Researcher: The target is a bacterial CGGC domain-containing protein: MMTKVGIIGCKLRWDMGCPRYSSHVSCFLACMNKKGAFSNLEDPVVVSFCSCNGCPGKGRFEKAEIMKNDLKVDVIMLASCCYKPPKCTNIDQSARDIEEKLKIRVIRGTVTESCGEMSSKK

The starting nanobody is: EVQLVESGGGLVQPGGSLRLSCAASGFTFSRWDMSWVRQAPGKGLEWIGRINPKGKTNYNPSLQSLVTISRDNSKNTLYLQMNSLRAEDTATYYCARDTWDIEESDHWGQGTTVTVSS

Modelled complex:
């Protein structure tokens, strides 16, 4: 059974795209390879991908509403870029509002399940 | 092999300015996004900002008024301009090839230390 996914990313990084690629590719690769937050979804298909309209998350709820009601997505994912430094200041409240008011599952992250500060390992 | 070498650190008085450089070699610098990060003594890593190959930047909002990132692709060099420095800006500053949201940055320099003290 296909899971229809809507993804909302961070406006701060939107114009630059993913590092190295200058386009929004990482979420699609994670979906295709069933990695990160996609690993627990049945046959995920990204049907919509947008950003908010500016900090902090302007317009995000309205875009989620369109995804749920008009595009009929099954789940909304807040892209990992919303959680990477600098983390969007209202991202957690936004996730709760969308989940509670729109009655739709919200997943926090796309390419990783953890969000936060940049880390370094050798 | 990829090498990143930061320079330009030192002692500076509060309110002062400093420009850090990062010399890159061993890869096609002009095709890579680059980041600056810092680590204050006893603290975790703090991301400063990112610059893409075309020179477009985004910054940590808490630092945006204090820093400017630039690059010179013909010299394989990344720059960090810092203004109105405060004691809390004392840290080791690192440049890195930026990679999106993989568990860790691809490569780091050895760092250059900035001390802001009167």
């Amino acid at each position: 059974m296909m899971t229809k996914v809507g993804i909302i990313g961070c406006k701060l990084r939107w114009d630059m795209g993913c590092p190295r690629y200058s386009s929004h590719v990482s979420c699609f690769l994670a979906c295709m390879n069933k990695k990160g937050a996609f690993s627990n979804l049945e046959d995920p298909v990204v049907v919509s991908f947008c950003s908010c309209n500016g900090c902090p998350g302007k317009g995000r709820f309205e875009k989620a509403e369109i995804m749920k009601n008009d595009l009929k997505v099954d789940v909304i994912m807040l892209a990992s870029c919303c959680y990477k430094p600098p983390k969007c200041t209202n991202i957690d409240q936004s996730a709760r509002d969308i989940e509670e008011k729109l009655k739709i599952r919200v997943i926090r992250g796309t390419v990783t399940e953890s969000c936060g500060e940049m880390s370094s390992k050798k | 092999e990829v090498q990143l070498v930061e320079s330009g650190g030192g002692l500076v008085q509060p309110g002062g300015s400093l420009r850090l450089s990062c010399a890159a070699s061993g890869f096609t610098f002009s095709r890579w996004d680059m980041s600056w990060v810092r680590q204050a003594p006893g603290k975790g890593l703090e991301w400063i900002g990112r610059i893409n190959p075309k020179g477009k930047t985004n910054y940590n909002p808490s630092l945006q008024s204090l820093v400017t990132i630039s690059r010179d692709n013909s010299k394989n060099t990344l720059y960090l301009q810092m203004n109105s420095l405060r004691a809390e800006d004392t840290a080791t500053y690192y440049c890195a090839r930026d990679t999106w949201d993989i568990e860790e940055s691809d490569h780091w320099g050895q760092g250059t230390t900035v001390t802001v003290s009167s």

Modeller: All structures and changes in binding here are computed, not measured.

Researcher: Would the nanobody bind better or worse with N58S and W100L?

Modeller: Better, by prediction, so this candidate becomes the reference for further mutations. In CDR2, serine keeps the contact with target M16. In CDR3, leucine still sits against target C18, P19, C81 and K84, trades R13 for S80, and adds a backbone hydrogen bond to S26. Binder D98 gains a salt bridge to target R13, perhaps given room by the smaller leucine.

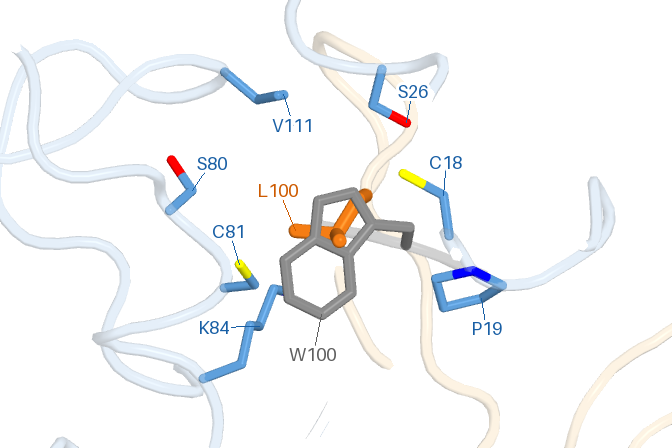
W100L is shown near target C18, P19 and K84, with the old side chain gray, the new one orange and target residues blue. In every panel, a dashed line is a polar contact in that particular model; the discussion ignores those that don't recur across predictions.

Researcher: Do E103V and D106N strengthen binding?

Modeller: No, predicted binding weakens. Binder E103 only grazed target K35, but D106 formed a salt bridge with target K84 that neutral asparagine cannot replace. Binder D101 also loses its hold on target R20 and Y21.

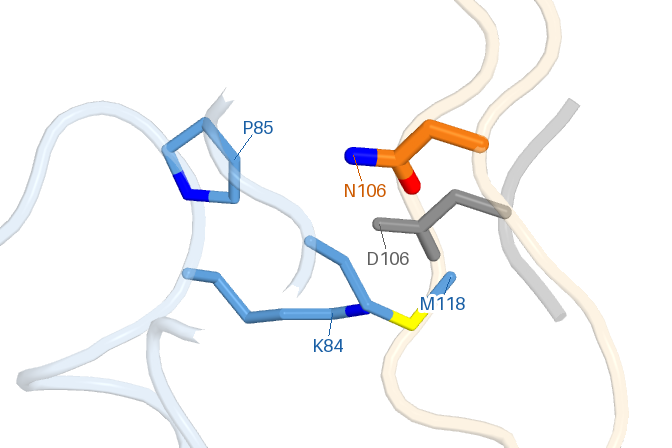
D106N is shown with target K84, P85 and M118.

Researcher: Are S58N and Y59N bad news for binding?

Modeller: No, the predicted effect is neutral. Either side chain at 58 rests on target M16, and binder Y59 had only a faint contact with target L12 to lose. The reference stays.

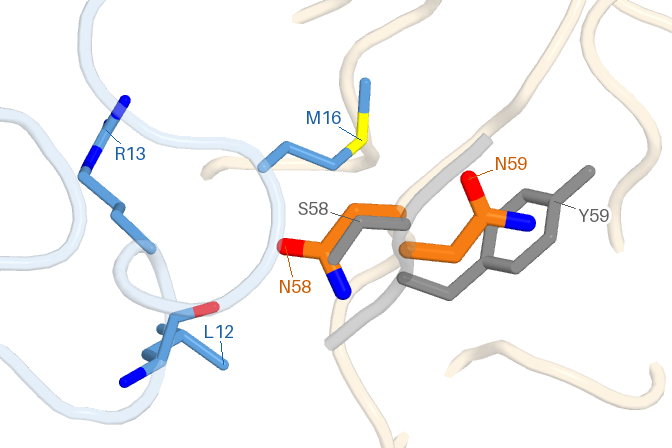
S58N and Y59N are shown with target L12, R13 and M16.

Researcher: Would a candidate with D98E and E103Y bind better or worse?

Modeller: Better, in the prediction, and both mutations carry forward. The longer E98 keeps the salt bridge to target R13 and lies against K84 instead of P19, while Y103 only brushes target N33. Glutamate's reach may suit this basic patch, though neither mutation is tried alone.

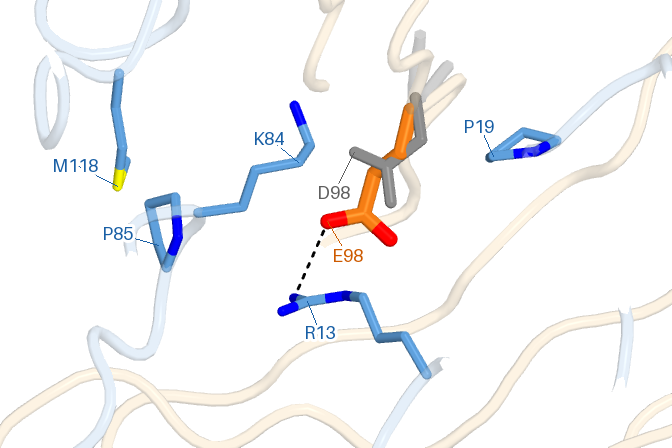
D98E is shown with target R13, P19 and K84.

Researcher: Does pairing T99N with D106N strengthen binding?

Modeller: No, modelled binding gets far weaker. Both CDR3 positions let go of target K84: T99 had a backbone hydrogen bond to it, and D106 a salt bridge. Binder L100 also loses its bond to target S26, suggesting that these links steady the loop.

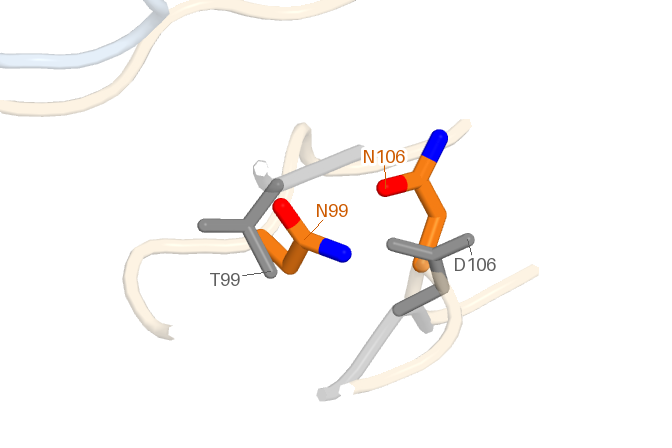
T99N and D106N are shown with the old binder laid onto the new pose.

Researcher: Do S58R and L100F hurt binding?

Modeller: No, it is predicted to stay about the same, so the reference stands. Arginine adds a salt bridge to target D15, and phenylalanine fills much the same site as leucine, touching target R13 instead of S80. The new bridge brings no evident net gain.

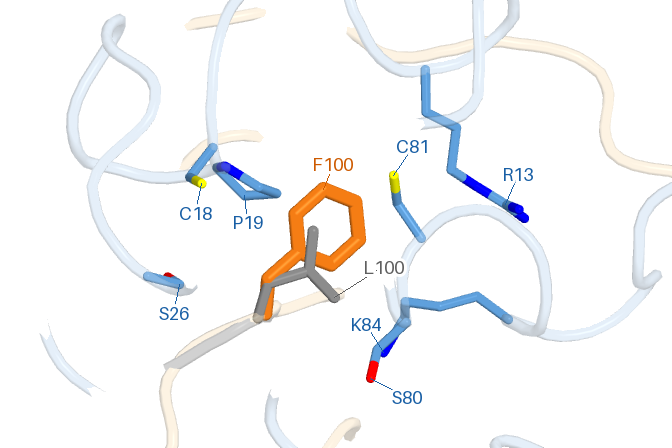
L100F is shown with target R13, C18, P19 and C81.

Researcher: Would a candidate carrying R50L, I102N and Y103H bind better or worse?

Modeller: Far worse, by prediction. Leucine cannot make binder R50's hydrogen bond to the target G17 backbone. Binder I102 nestled against target L29, A30, N33 and K35, whereas polar asparagine only skims the surface. Position 103 stays marginal, so the other two losses are likelier causes.

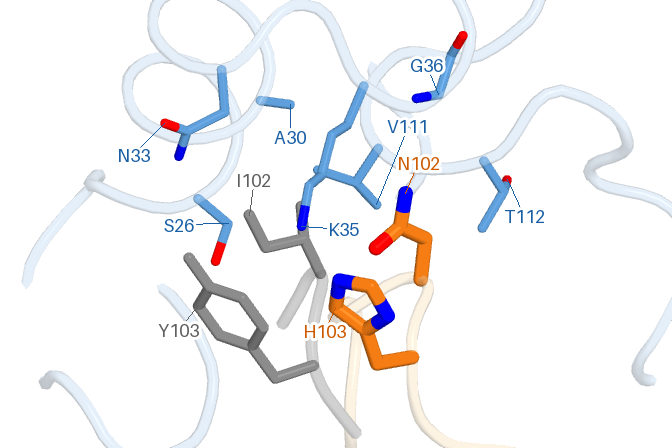
I102N and Y103H are shown with target A30, N33 and K35.

Researcher: Do I102Q and H107L tighten binding?

Modeller: No, computed binding weakens. Glutamine leaves isoleucine's patch around target A30, and the pose shifts. Neither residue at 107 makes a lasting contact, which points to a need for nonpolar packing at 102.

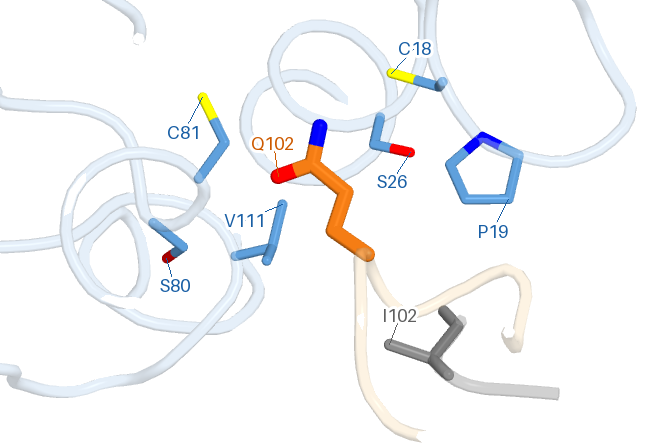
I102Q is shown near target C18, P19 and S26, with the old binder laid onto the new pose.

Researcher: Are R31S and D33Q bad news?

Modeller: Yes, predicted binding suffers badly. In the reference's CDR1, D33 lies against target P19 and hydrogen-bonds to the R20 backbone, while binder R31 hardly reaches R20. This candidate cannot be placed reliably, so its new contacts are unknown.

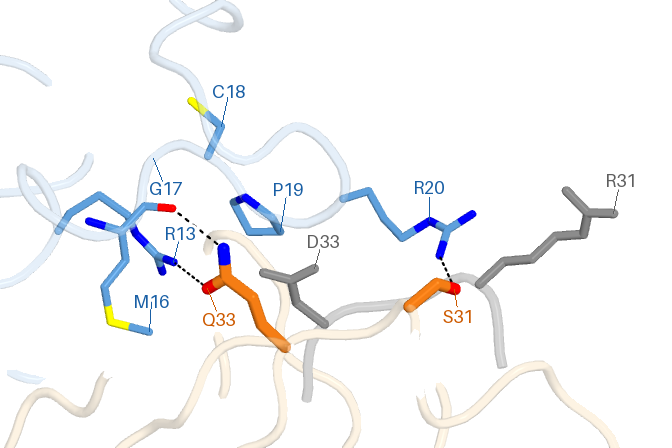
D33Q and R31S are shown with target P19 and R20.

Researcher: Would the nanobody with W32Y and L100W bind better or worse than the reference?

Modeller: Far worse, as modelled. Binder W32 leaned on target R20, and L100 filled the site by target C18 and C81. The new pose is too uncertain to show which replacement is responsible.

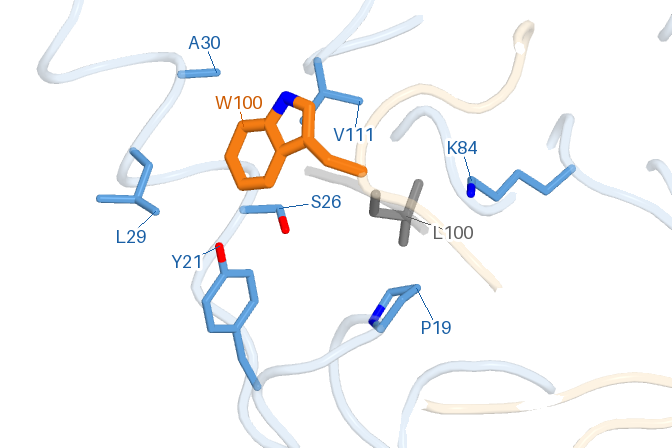
L100W is shown with target P19, Y21, S26 and K84.

Researcher: Do R50G and D101N strengthen binding?

Modeller: No, it is expected to weaken. Glycine has no side chain to reach target G17 and P19, and N101 gives up aspartate's hydrogen bond and packing with target Y21. Either loss could matter.

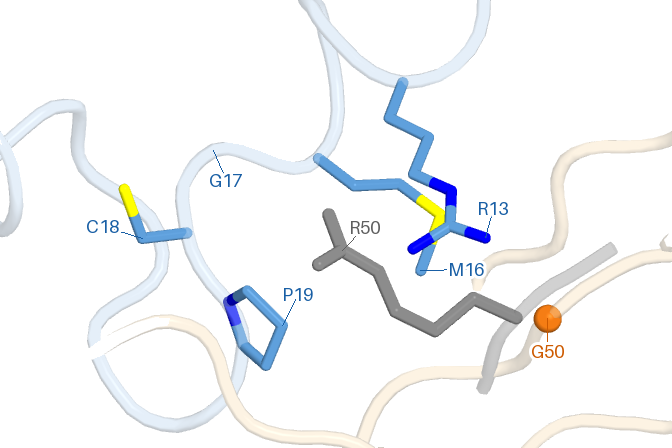
R50G is shown with target M16, G17 and P19.

Researcher: Does binding suffer with S58V and D101W?

Modeller: Yes, in the prediction. Valine adds a contact with target L12, but the bulky tryptophan leaves target Y21 for L29, A30 and V111. The pose shifts and binder E98 loses its salt bridge to target R13, so the new packing may come at the expense of existing anchors.

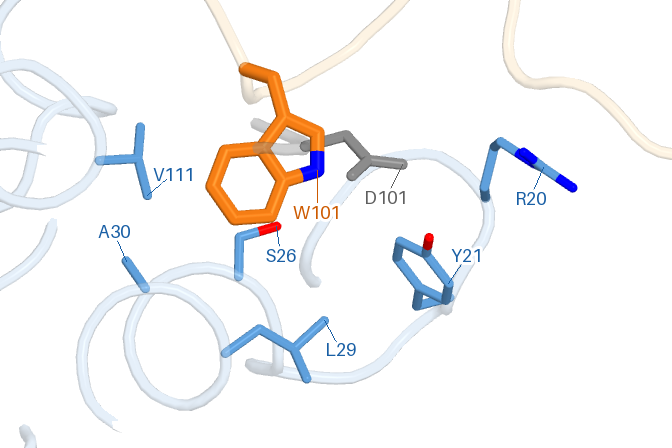
D101W is shown with target Y21, L29, A30 and V111.

Researcher: Would the candidate with L100W, Y103D and S105D bind the target better or worse than the reference?

Modeller: Better, by prediction, and this becomes the reference. Tryptophan reaches target R13 while keeping C18, P19, C81, K84 and the backbone bond to S26. Binder D101 regains its salt bridge to target R20. Neither new aspartate has a stable contact, though their charge may suit this basic surface. Since tryptophan also appears in poorer candidates, it cannot take the credit alone.

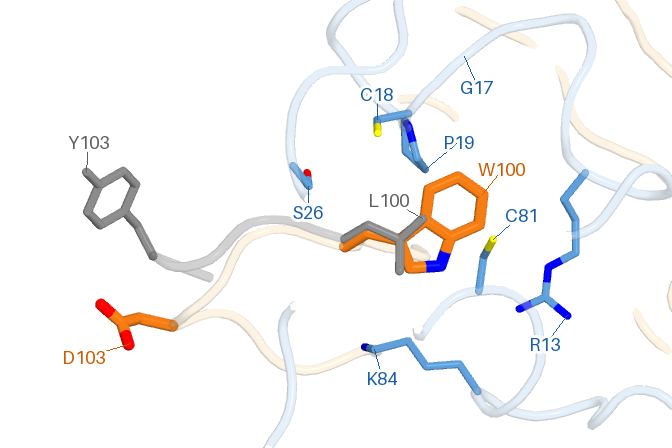
L100W and Y103D are shown with target R13, C18, P19 and K84.

Researcher: Do R31E, W32Y and S58Q improve binding?

Modeller: No, predicted binding falls sharply. E31 turns a like-charge encounter with target R20 into a salt bridge, Y32 still touches that arginine, and Q58 bonds to the target backbone at L12 and M16. However, binder E98 loses its bridge to target R13, and binder R50 comes off target P19, which may outweigh those gains.

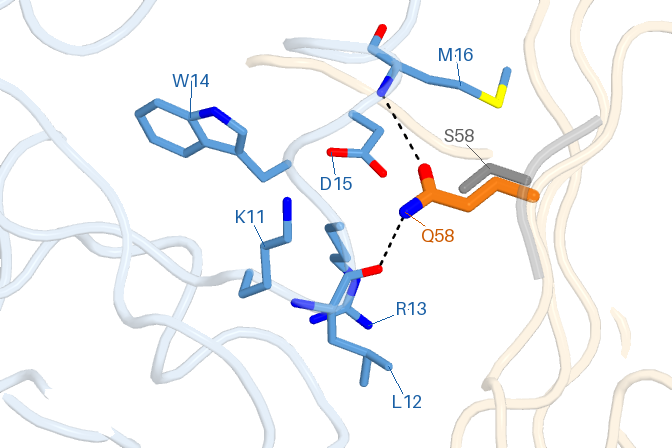
S58Q is shown with target L12, R13 and M16.

Researcher: Are R50I and D101E bad news for binding?

Modeller: Yes, modelled binding is far weaker. Isoleucine touches target M16 but cannot replace arginine's hydrogen bonds to the R13 and G17 backbone. Glutamate keeps the charge at 101 yet loses target R20 and Y21, suggesting that length matters there too.

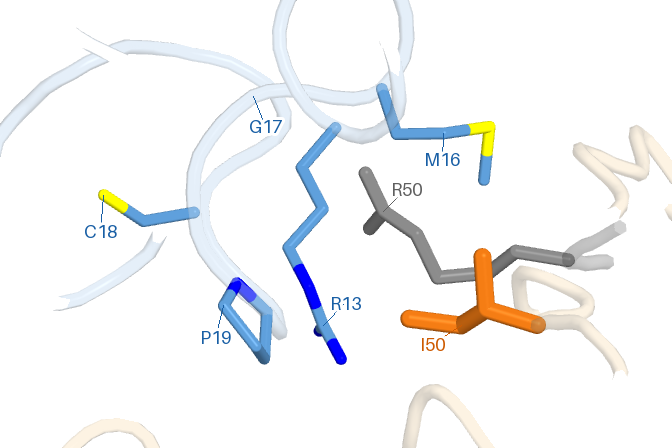
R50I is shown with target R13, M16 and G17.

Researcher: Would a candidate with W32Y and I102P bind better or worse?

Modeller: Worse, as computed. Tyrosine stays on target R20, but proline keeps only target V111, losing A30 and K35. Its rigid backbone may reshape CDR3: binder D101 loses its salt bridge, and new ones from D103 and E104 apparently do not compensate.

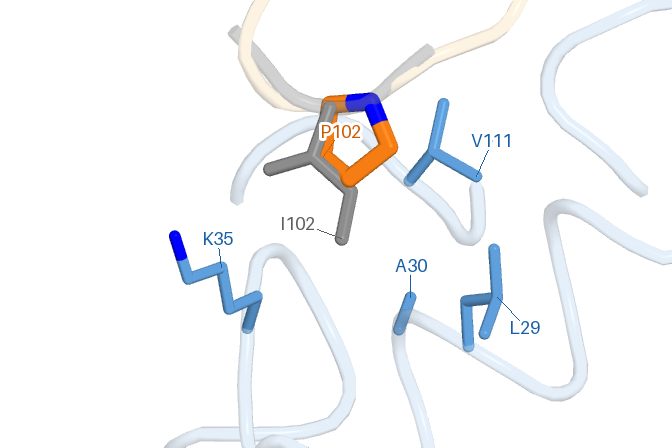
I102P is shown with target A30, K35 and V111.

Researcher: Do S58F, W100N and D101M strengthen binding?

Modeller: No, predicted binding drops. Phenylalanine simply keeps the contact with target M16. The small N100 loses target R13, C81 and K84, and uncharged M101 still touches target Y21 but forms neither the hydrogen bond to it nor the salt bridge to R20.

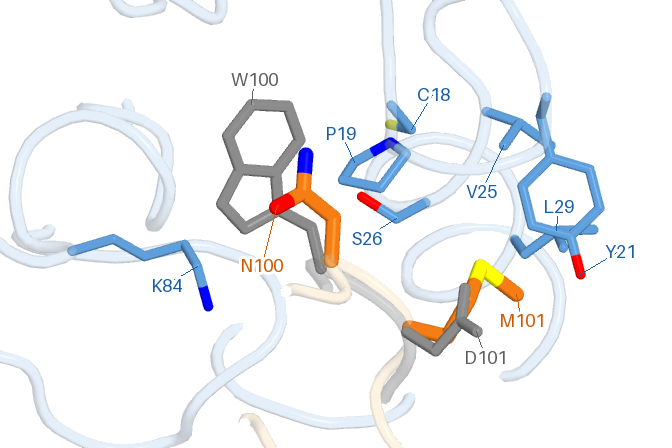
W100N and D101M are shown with target C18, P19, Y21 and S26.

Researcher: Do W32Y, S58N and D103E harm binding?

Modeller: Yes, severely, according to the prediction. Y32 still meets target R20, N58 still meets target M16, and position 103 remains without a regular partner. The contacts do not explain this drop.

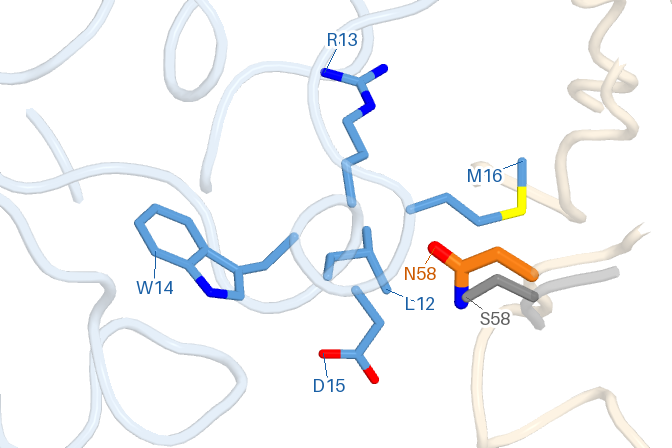
S58N is shown with target L12, D15 and M16.

Researcher: With K56D, T99Y and I102V, would the nanobody bind the target better or worse than the reference?

Modeller: Neither; binding is predicted to be about the same, and the reference stays. Position 56 remains at the fringe of target M16, and valine preserves isoleucine's contacts with target A30, K35 and V111. Y99 exchanges the bond to target K84 for contacts with R20 and Y21 as binder D101 loses some of its own there, so the changes may cancel.

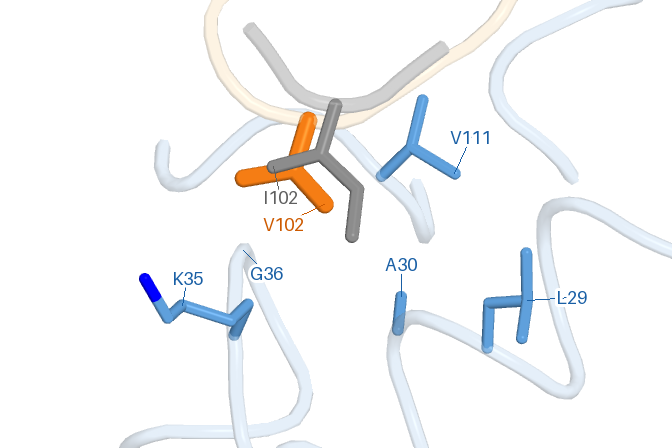
I102V is shown with target A30, K35 and V111.

Researcher: Which candidate is best overall?

Modeller: The one carrying N58S, D98E, E103D and S105D relative to the start, with tryptophan back at 100. Its predicted binding is far better than the starting nanobody's, with moderate confidence in the interface. Its sequence is: EVQLVESGGGLVQPGGSLRLSCAASGFTFSRWDMSWVRQAPGKGLEWIGRINPKGKTSYNPSLQSLVTISRDNSKNTLYLQMNSLRAEDTATYYCARETWDIDEDDHWGQGTTVTVSS

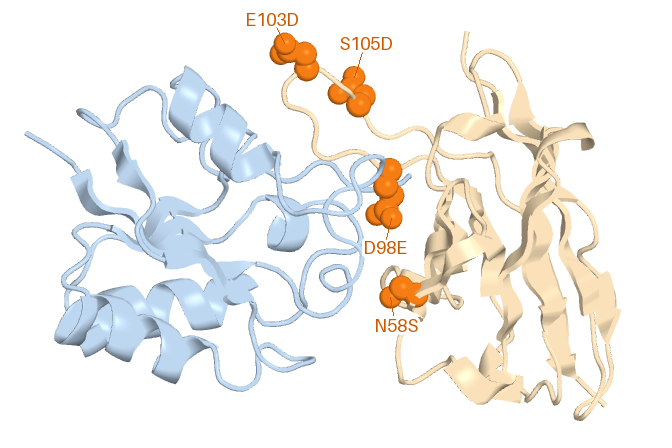
The final complex is shown with the target pale blue, the binder pale orange and side chains that differ from the start as orange spheres.

Researcher: What does this target want from a binder?

Modeller: The predictions favor an acidic CDR3 facing the target's basic residues: binder E98 with target R13, D101 with R20 and Y21, and D106 with K84. They also favor a sizeable hydrophobic residue at 100, such as tryptophan, leucine or phenylalanine, against target C18, P19 and C81, and isoleucine or valine at 102 beside target A30. Outside CDR3, they favor keeping binder R50 and D33 for hydrogen bonds to the target backbone, and W32 against target R20. Position 58 meets target M16 with many side chains, and serine suffices.

Candidates fare worse in the predictions when they replace binder R50 or D101, neutralize D106, put a polar residue or proline at 102, or carry D33Q or W32Y. Those mutations all come with others, so individual blame is an inference, but preserving these anchors looks safer than trading them for new contacts.